Client: The target is an ABM domain-containing protein from Roseobacteraceae: MFIRRTTYRLKPDIDQPGFERDMRANIRPEAFEGFVSAAHVPNDDGSWTVVALWETKVEAMAALPRIRAEWDKVQHQLTAPPIVETAGVGVWEPG

The starting nanobody, numbered sequentially, is: QVQLVESGGGLVQPGRSLRLSCAASGYEAKYWSMAWYRQAPGKQRELVASIFSDGSTNYADSVKGRFTISRDNGKNTVYLQMNSLKPEDTAVYYCNVWFLDYWGQGTQVTVSS

Consultant: All structures and binding effects here come from prediction, not from laboratory measurement.

Client: The first step is D54→Y with W98→M. Binder D54 hydrogen-bonds to target H76, and binder W98 lies against target R68, W71, P81 and P82. How does the interaction change?

Consultant: It is predicted to weaken, with no reliable pose, so the parent sequence stays. Methionine probably cannot replace tryptophan's broad ring, though changing D54 may also matter.

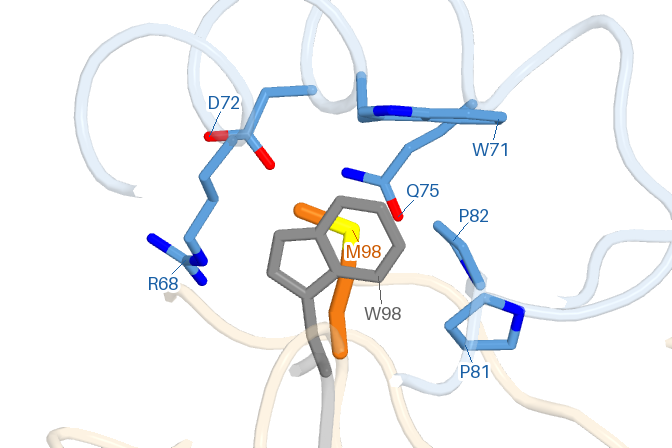
W98→M near target R68, W71, P81 and P82, with the old side chain gray, the new orange and the target blue. Here and below, any dashes link polar atoms that lie close in one sampled model; a bond that most other predictions lack is treated as absent in the text.

Client: In CDR3, F99 contacts target L64, R68, W71 and V84, while D101 contacts target E85 and hydrogen-bonds to T86. Do F99→P and D101→G diminish binding?

Consultant: No, predicted binding improves, and this becomes the parent sequence. P99 retains target L64 and R68, and G101 only grazes V84. Binder W98 gains target V84, and binder D54 bonds to target Q75. Perhaps the loop settles better, or removing an acid beside target E85 eases repulsion.

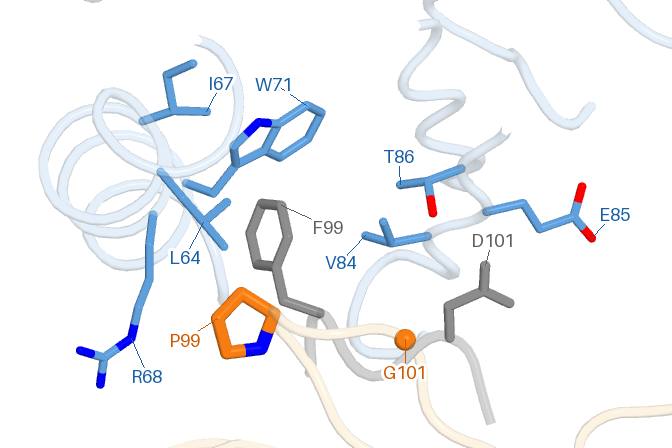
F99→P and D101→G near target L64, R68, V84 and E85.

Client: Binder Y31 brushes target R68. Binder S50 touches target A80 and hydrogen-bonds to the T79 backbone. Would you keep Y31→L with S50→R?

Consultant: Drop them; predicted binding suffers badly, and no convincing pose emerges. Arginine may be too long to sit against that target loop.

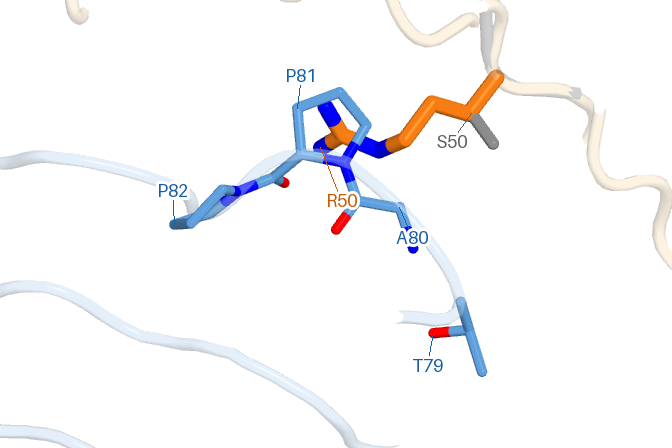
S50→R overlaid on the earlier pose, near target T79, A80 and P81.

Client: Are S33→T, S50→I and L100→A harmful or helpful? Binder S33 rests on target P81, S50 on the same loop, and L100 skims target L64.

Consultant: Very harmful in the prediction, which finds no dependable arrangement. Branched side chains may crowd the loop, but the mutations cannot be judged separately.

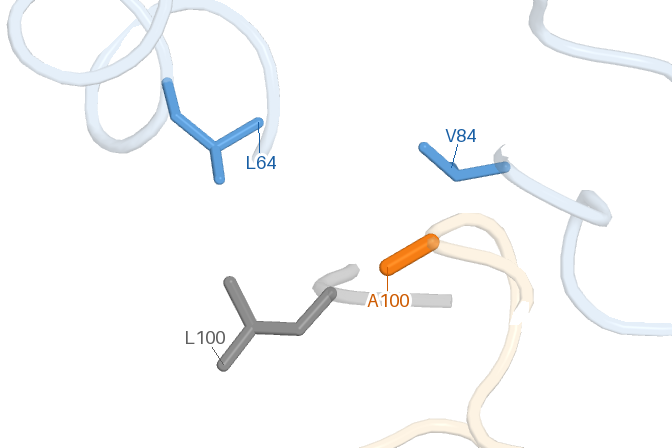
L100→A overlaid on the earlier pose, near target L64 and V84.

Client: Binder N58 hydrogen-bonds to target T79's backbone, and P99 meets target L64 and R68. Should I worry about N58→R with P99→L?

Consultant: Yes, binding is predicted to worsen sharply, leaving the pose uncertain. Arginine may lose the short amide's bond, and leucine gives up proline's backbone rigidity.

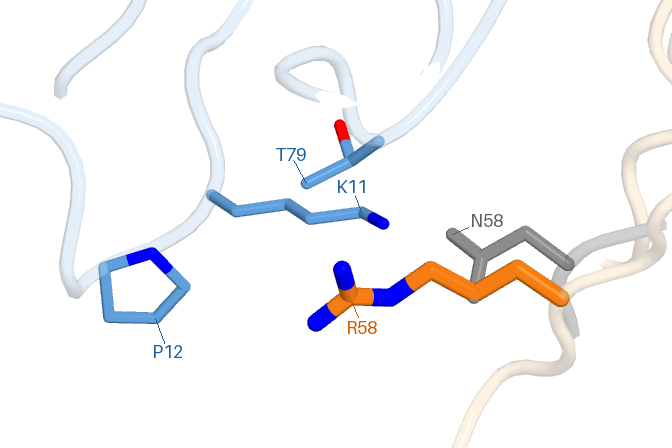
N58→R near target K11, P12 and T79.

Client: What do S50→G and I51→P do to the interaction? S50 meets target T79 and A80, and I51 grazes target P81.

Consultant: They greatly diminish it in the prediction, with no trustworthy pose. Glycine cannot crowd anything, so I suspect lost serine contacts or proline distorting the binder's strand.

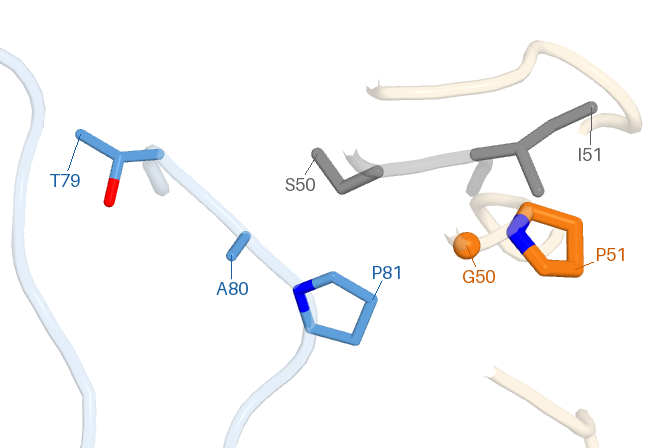
S50→G and I51→P near target T79, A80 and P81.

Client: Y31 brushes target R68, and CDR2's F52 covers target Q75, L78, A80 and P81. Is binding diminished with Y31→H and F52→I?

Consultant: Yes, predicted binding falls. H31 makes no lasting contact, I52 trades target P81 for T79, and binder S53 and D54 lose their bonds to target Q75. A flat ring probably suits P81 better.

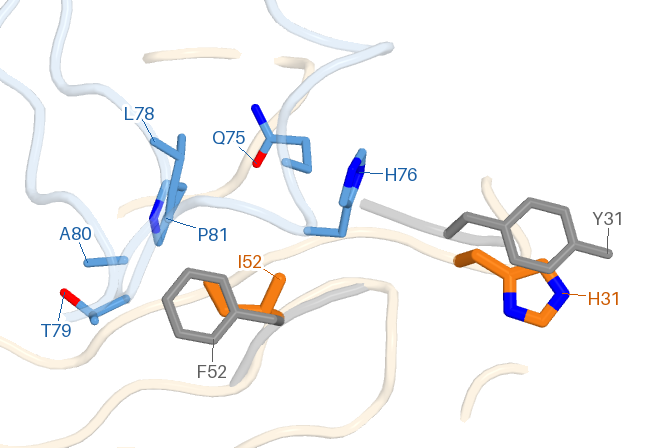
F52→I and Y31→H near target Q75, L78 and P81, with the old binder overlaid on the new pose.

Client: S33 sits on target P81, and P99 on L64 and R68. Keep or drop S33→E with P99→Y?

Consultant: Drop them; modelled binding is far worse and the pose unresolved. Glutamate puts charge beside a nonpolar ring, and tyrosine may undo the CDR3 shape.

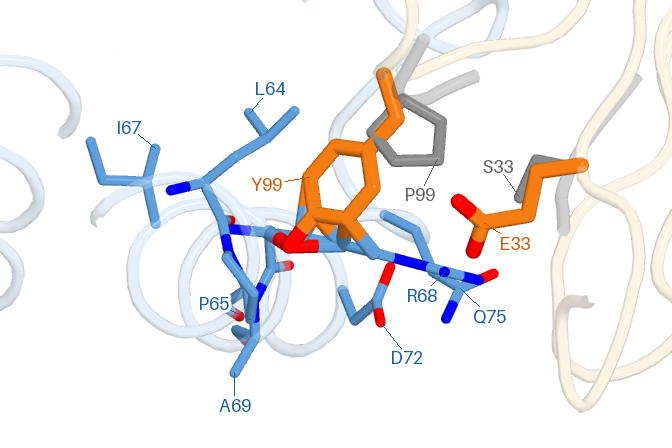
P99→Y and S33→E near target L64, R68, D72 and Q75.

Client: Do S33→Y, M34→L and N96→L harm or help? S33 contacts target P81, M34 grazes it, and N96 skims target P82 and I83.

Consultant: They are predicted to harm greatly, with no credible pose. Tyrosine may overfill serine's space, though either leucine could contribute.

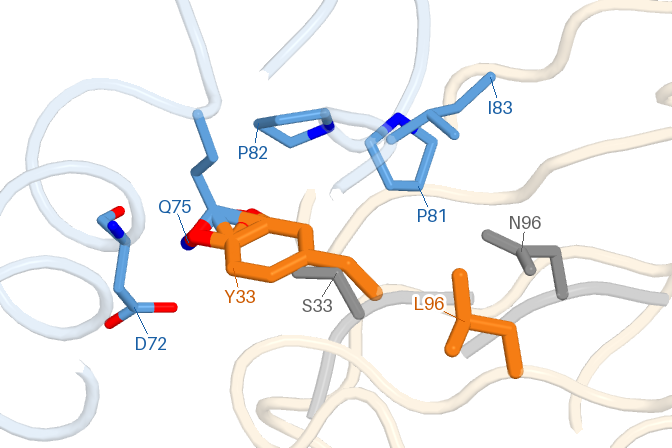
S33→Y and N96→L near target P81, P82 and I83.

Client: Y31 and L100 only brush target R68 and L64, respectively. Might Y31→D with L100→F wreck binding?

Consultant: No, predicted binding is about the same, and the parent sequence stays. D31 forms a backbone hydrogen bond with target R68, and F100 settles against L64. These added contacts bring no evident gain.

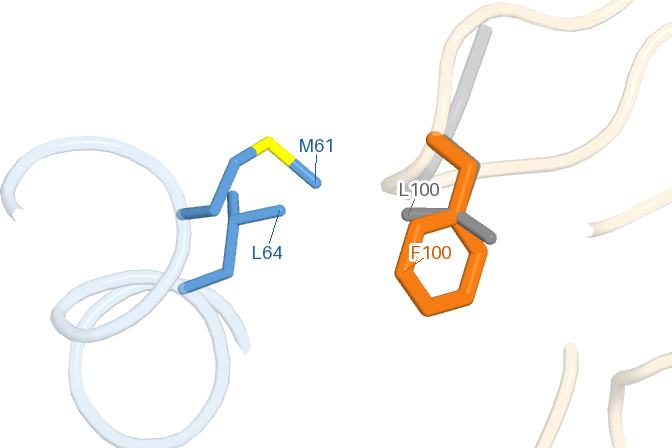
L100→F near target M61 and L64.

Client: S50 meets target T79 and A80. W98 now spans target T6, R68, W71, P81, P82 and V84 and hydrogen-bonds to D72. How do S50→Y and W98→M alter things?

Consultant: The predicted interaction is much weaker, without a settled pose. Methionine lacks tryptophan's broad face and ring NH, while tyrosine may crowd the target loop.

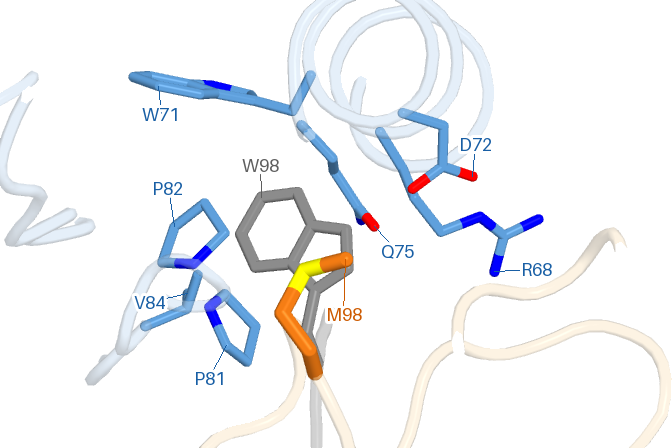
W98→M near target R68, W71, D72 and P81.

Client: S33 rests on target P81, and A35 just reaches it. Do S33→M and A35→M diminish binding?

Consultant: Yes, severely in the prediction, and no reliable pose remains. Small side chains probably leave P81 the room it needs.

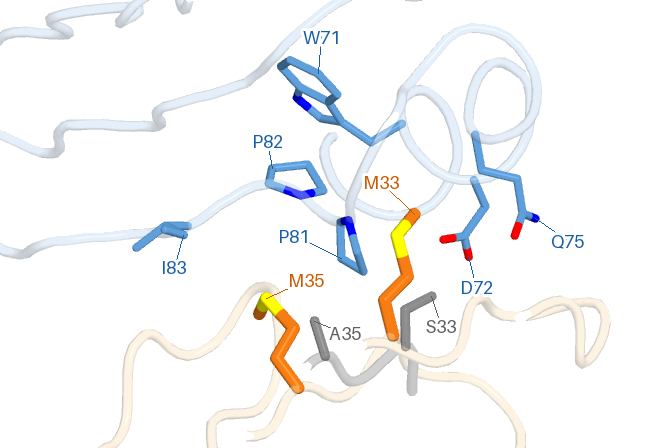
S33→M and A35→M near target W71, P81 and I83.

Client: Would you keep Y31→F with S50→T? Y31 grazes target R68, and S50 meets T79 and A80.

Consultant: No; predicted binding drops steeply, and the pose is uncertain. Both changes are conservative, but Y31 has tolerated aspartate, so I suspect threonine's extra methyl fits poorly.

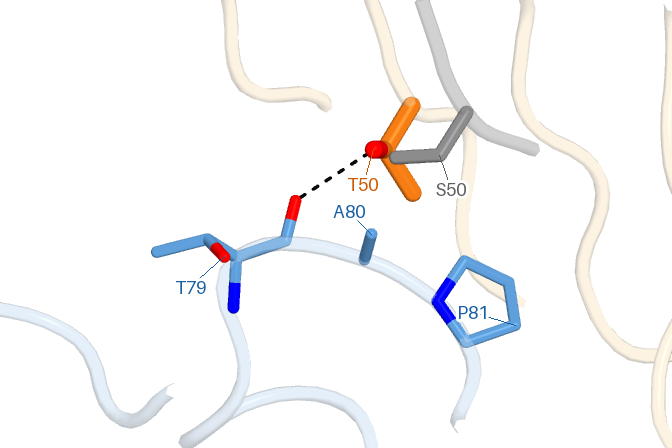
S50→T near target T79, A80 and P81.

Client: M34 skims target P81, F52 covers Q75, L78, A80 and P81, and S56 has no steady partner. Are M34→H, F52→W and S56→T harmful or helpful?

Consultant: Neither; they are predicted to be roughly neutral and are not carried forward. W52 retains target Q75, L78 and P81, and T56 grazes Q75. Binder W32 gains target P65 and R68, but binder S50 and S53 lose hydrogen bonds. Gains and losses may cancel.

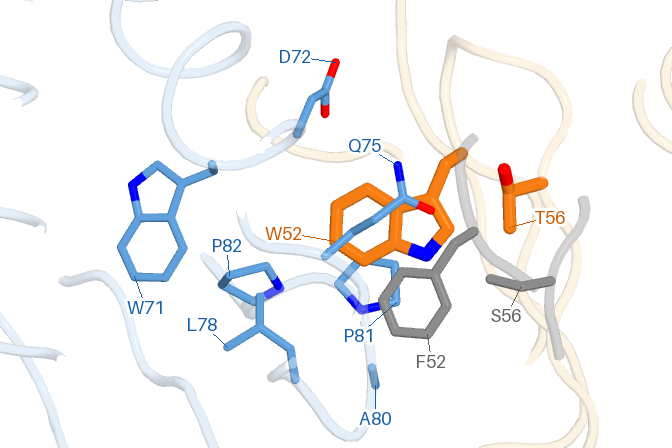
F52→W and S56→T near target Q75, L78 and P81.

Client: F52 covers that same patch, and D54 hydrogen-bonds to target Q75. Should F52→I with D54→H worry me?

Consultant: Yes, binding is expected to be far worse, with no convincing pose. Losing the aromatic ring and the acid together may unseat CDR2.

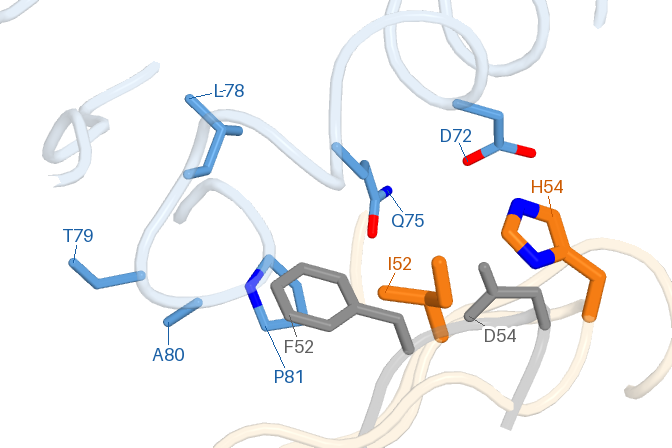
F52→I and D54→H near target Q75, L78 and P81.

Client: How does pairing Y31→D with F52→W alter the interaction? Y31 brushes target R68, and F52 covers Q75, L78, A80 and P81.

Consultant: It is predicted to strengthen, giving a new parent sequence. D31 makes its backbone bond to target R68, and W52 covers the whole patch. Binder S50 gains target P81 but loses its T79 bond, and binder S53 loses its Q75 bond. A broader ring and an acid near arginine may compensate, though neither is tried alone.

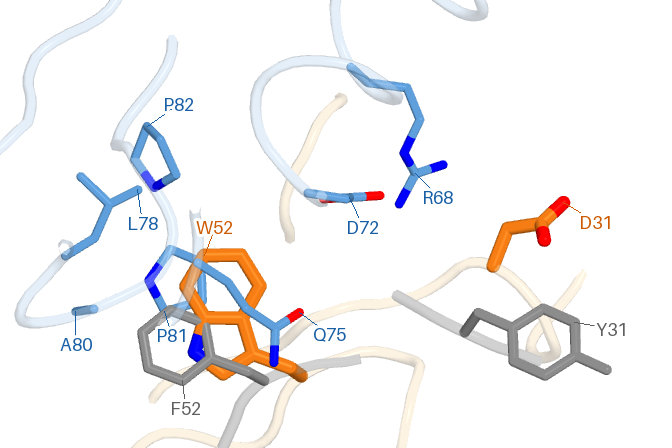
F52→W and Y31→D near target R68, Q75, L78 and P81.

Client: W32 has no lasting contact, M34 grazes target P81, and D54 bonds to Q75. Do W32→Y, M34→H and D54→E diminish binding?

Consultant: No, predicted binding improves, and all three enter the parent sequence. Y32 brushes target R68, H34 grazes P81, and E54 keeps the Q75 bond. Such small contact changes do not explain the gain.

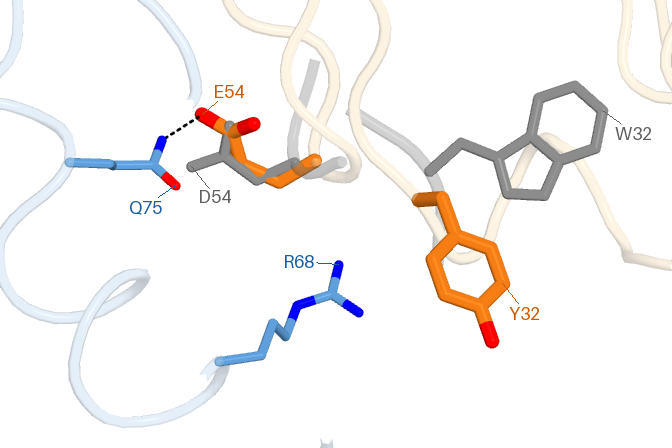
D54→E and W32→Y near target R68 and Q75.

Client: S50 now lies against target A80 and P81, and S53 skims R68. Keep or drop S50→R with S53→V?

Consultant: Drop them; predicted binding is much worse, with no dependable pose. Arginine again seems too large, although valine may share the blame.

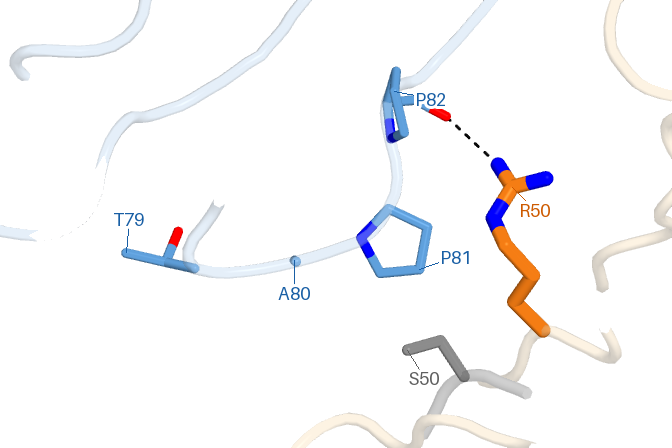
S50→R near target T79, A80 and P81.

Client: A29 has no steady contact, and E54 bonds to target Q75. Do A29→V and E54→D harm or help?

Consultant: Neither, by prediction, so the parent sequence stays. V29 makes no lasting contact, and D54 keeps the Q75 bond, suggesting either acid serves.

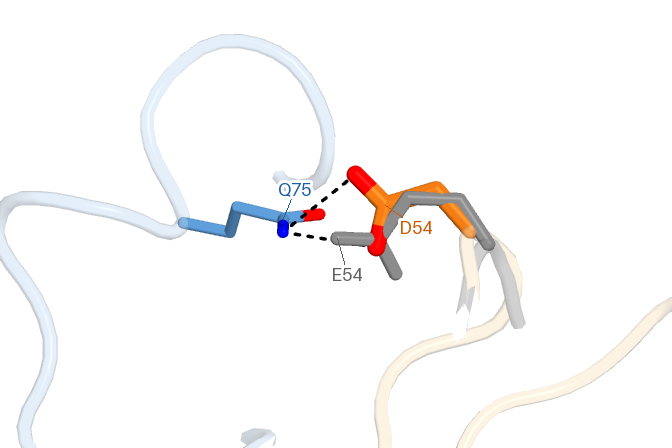
E54→D beside target Q75.

Client: Which design comes out best?

Consultant: The one carrying Y31→D, W32→Y, M34→H, F52→W, D54→E, F99→P and D101→G. It has a confidently modelled interface and is predicted to bind far better than the start: QVQLVESGGGLVQPGRSLRLSCAASGYEAKDYSHAWYRQAPGKQRELVASIWSEGSTNYADSVKGRFTISRDNGKNTVYLQMNSLKPEDTAVYYCNVWPLGYWGQGTQVTVSS

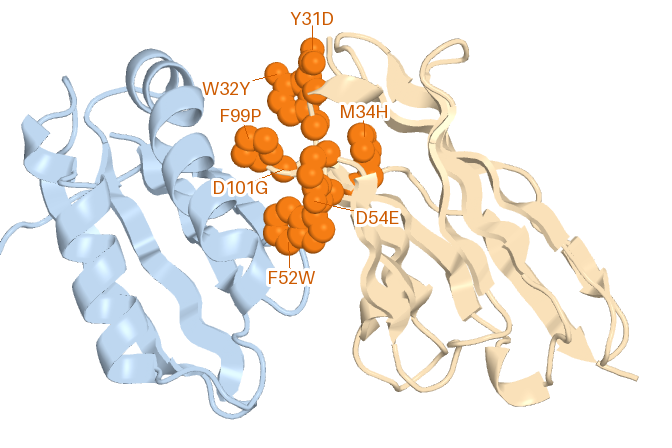
The final complex, target pale blue and binder pale orange, with changed side chains as orange spheres.

Client: What does this target want from a binder?

Consultant: The predictions favor tryptophans at binder positions 52 and 98, flanking target P81. W52 covers target Q75, L78 and A80, while W98 reaches R68, W71, P82 and V84. They also favor serines at binder 33 and 50 against the target loop, and P99, paired with G101, beside target L64 and R68.

Binder D31 bonds through its backbone to target R68, an acid at binder 54 and binder S56 bond to target Q75, and binder N58 bonds to the target's T79 backbone. Framework Y37 and W103 rest on target I83, and framework L47 on target A80.

Avoid replacing S33, S50 or P99, or removing the rings at 52 and 98. Every such variant is predicted to bind worse, although each carries other mutations, so no single position is proven responsible.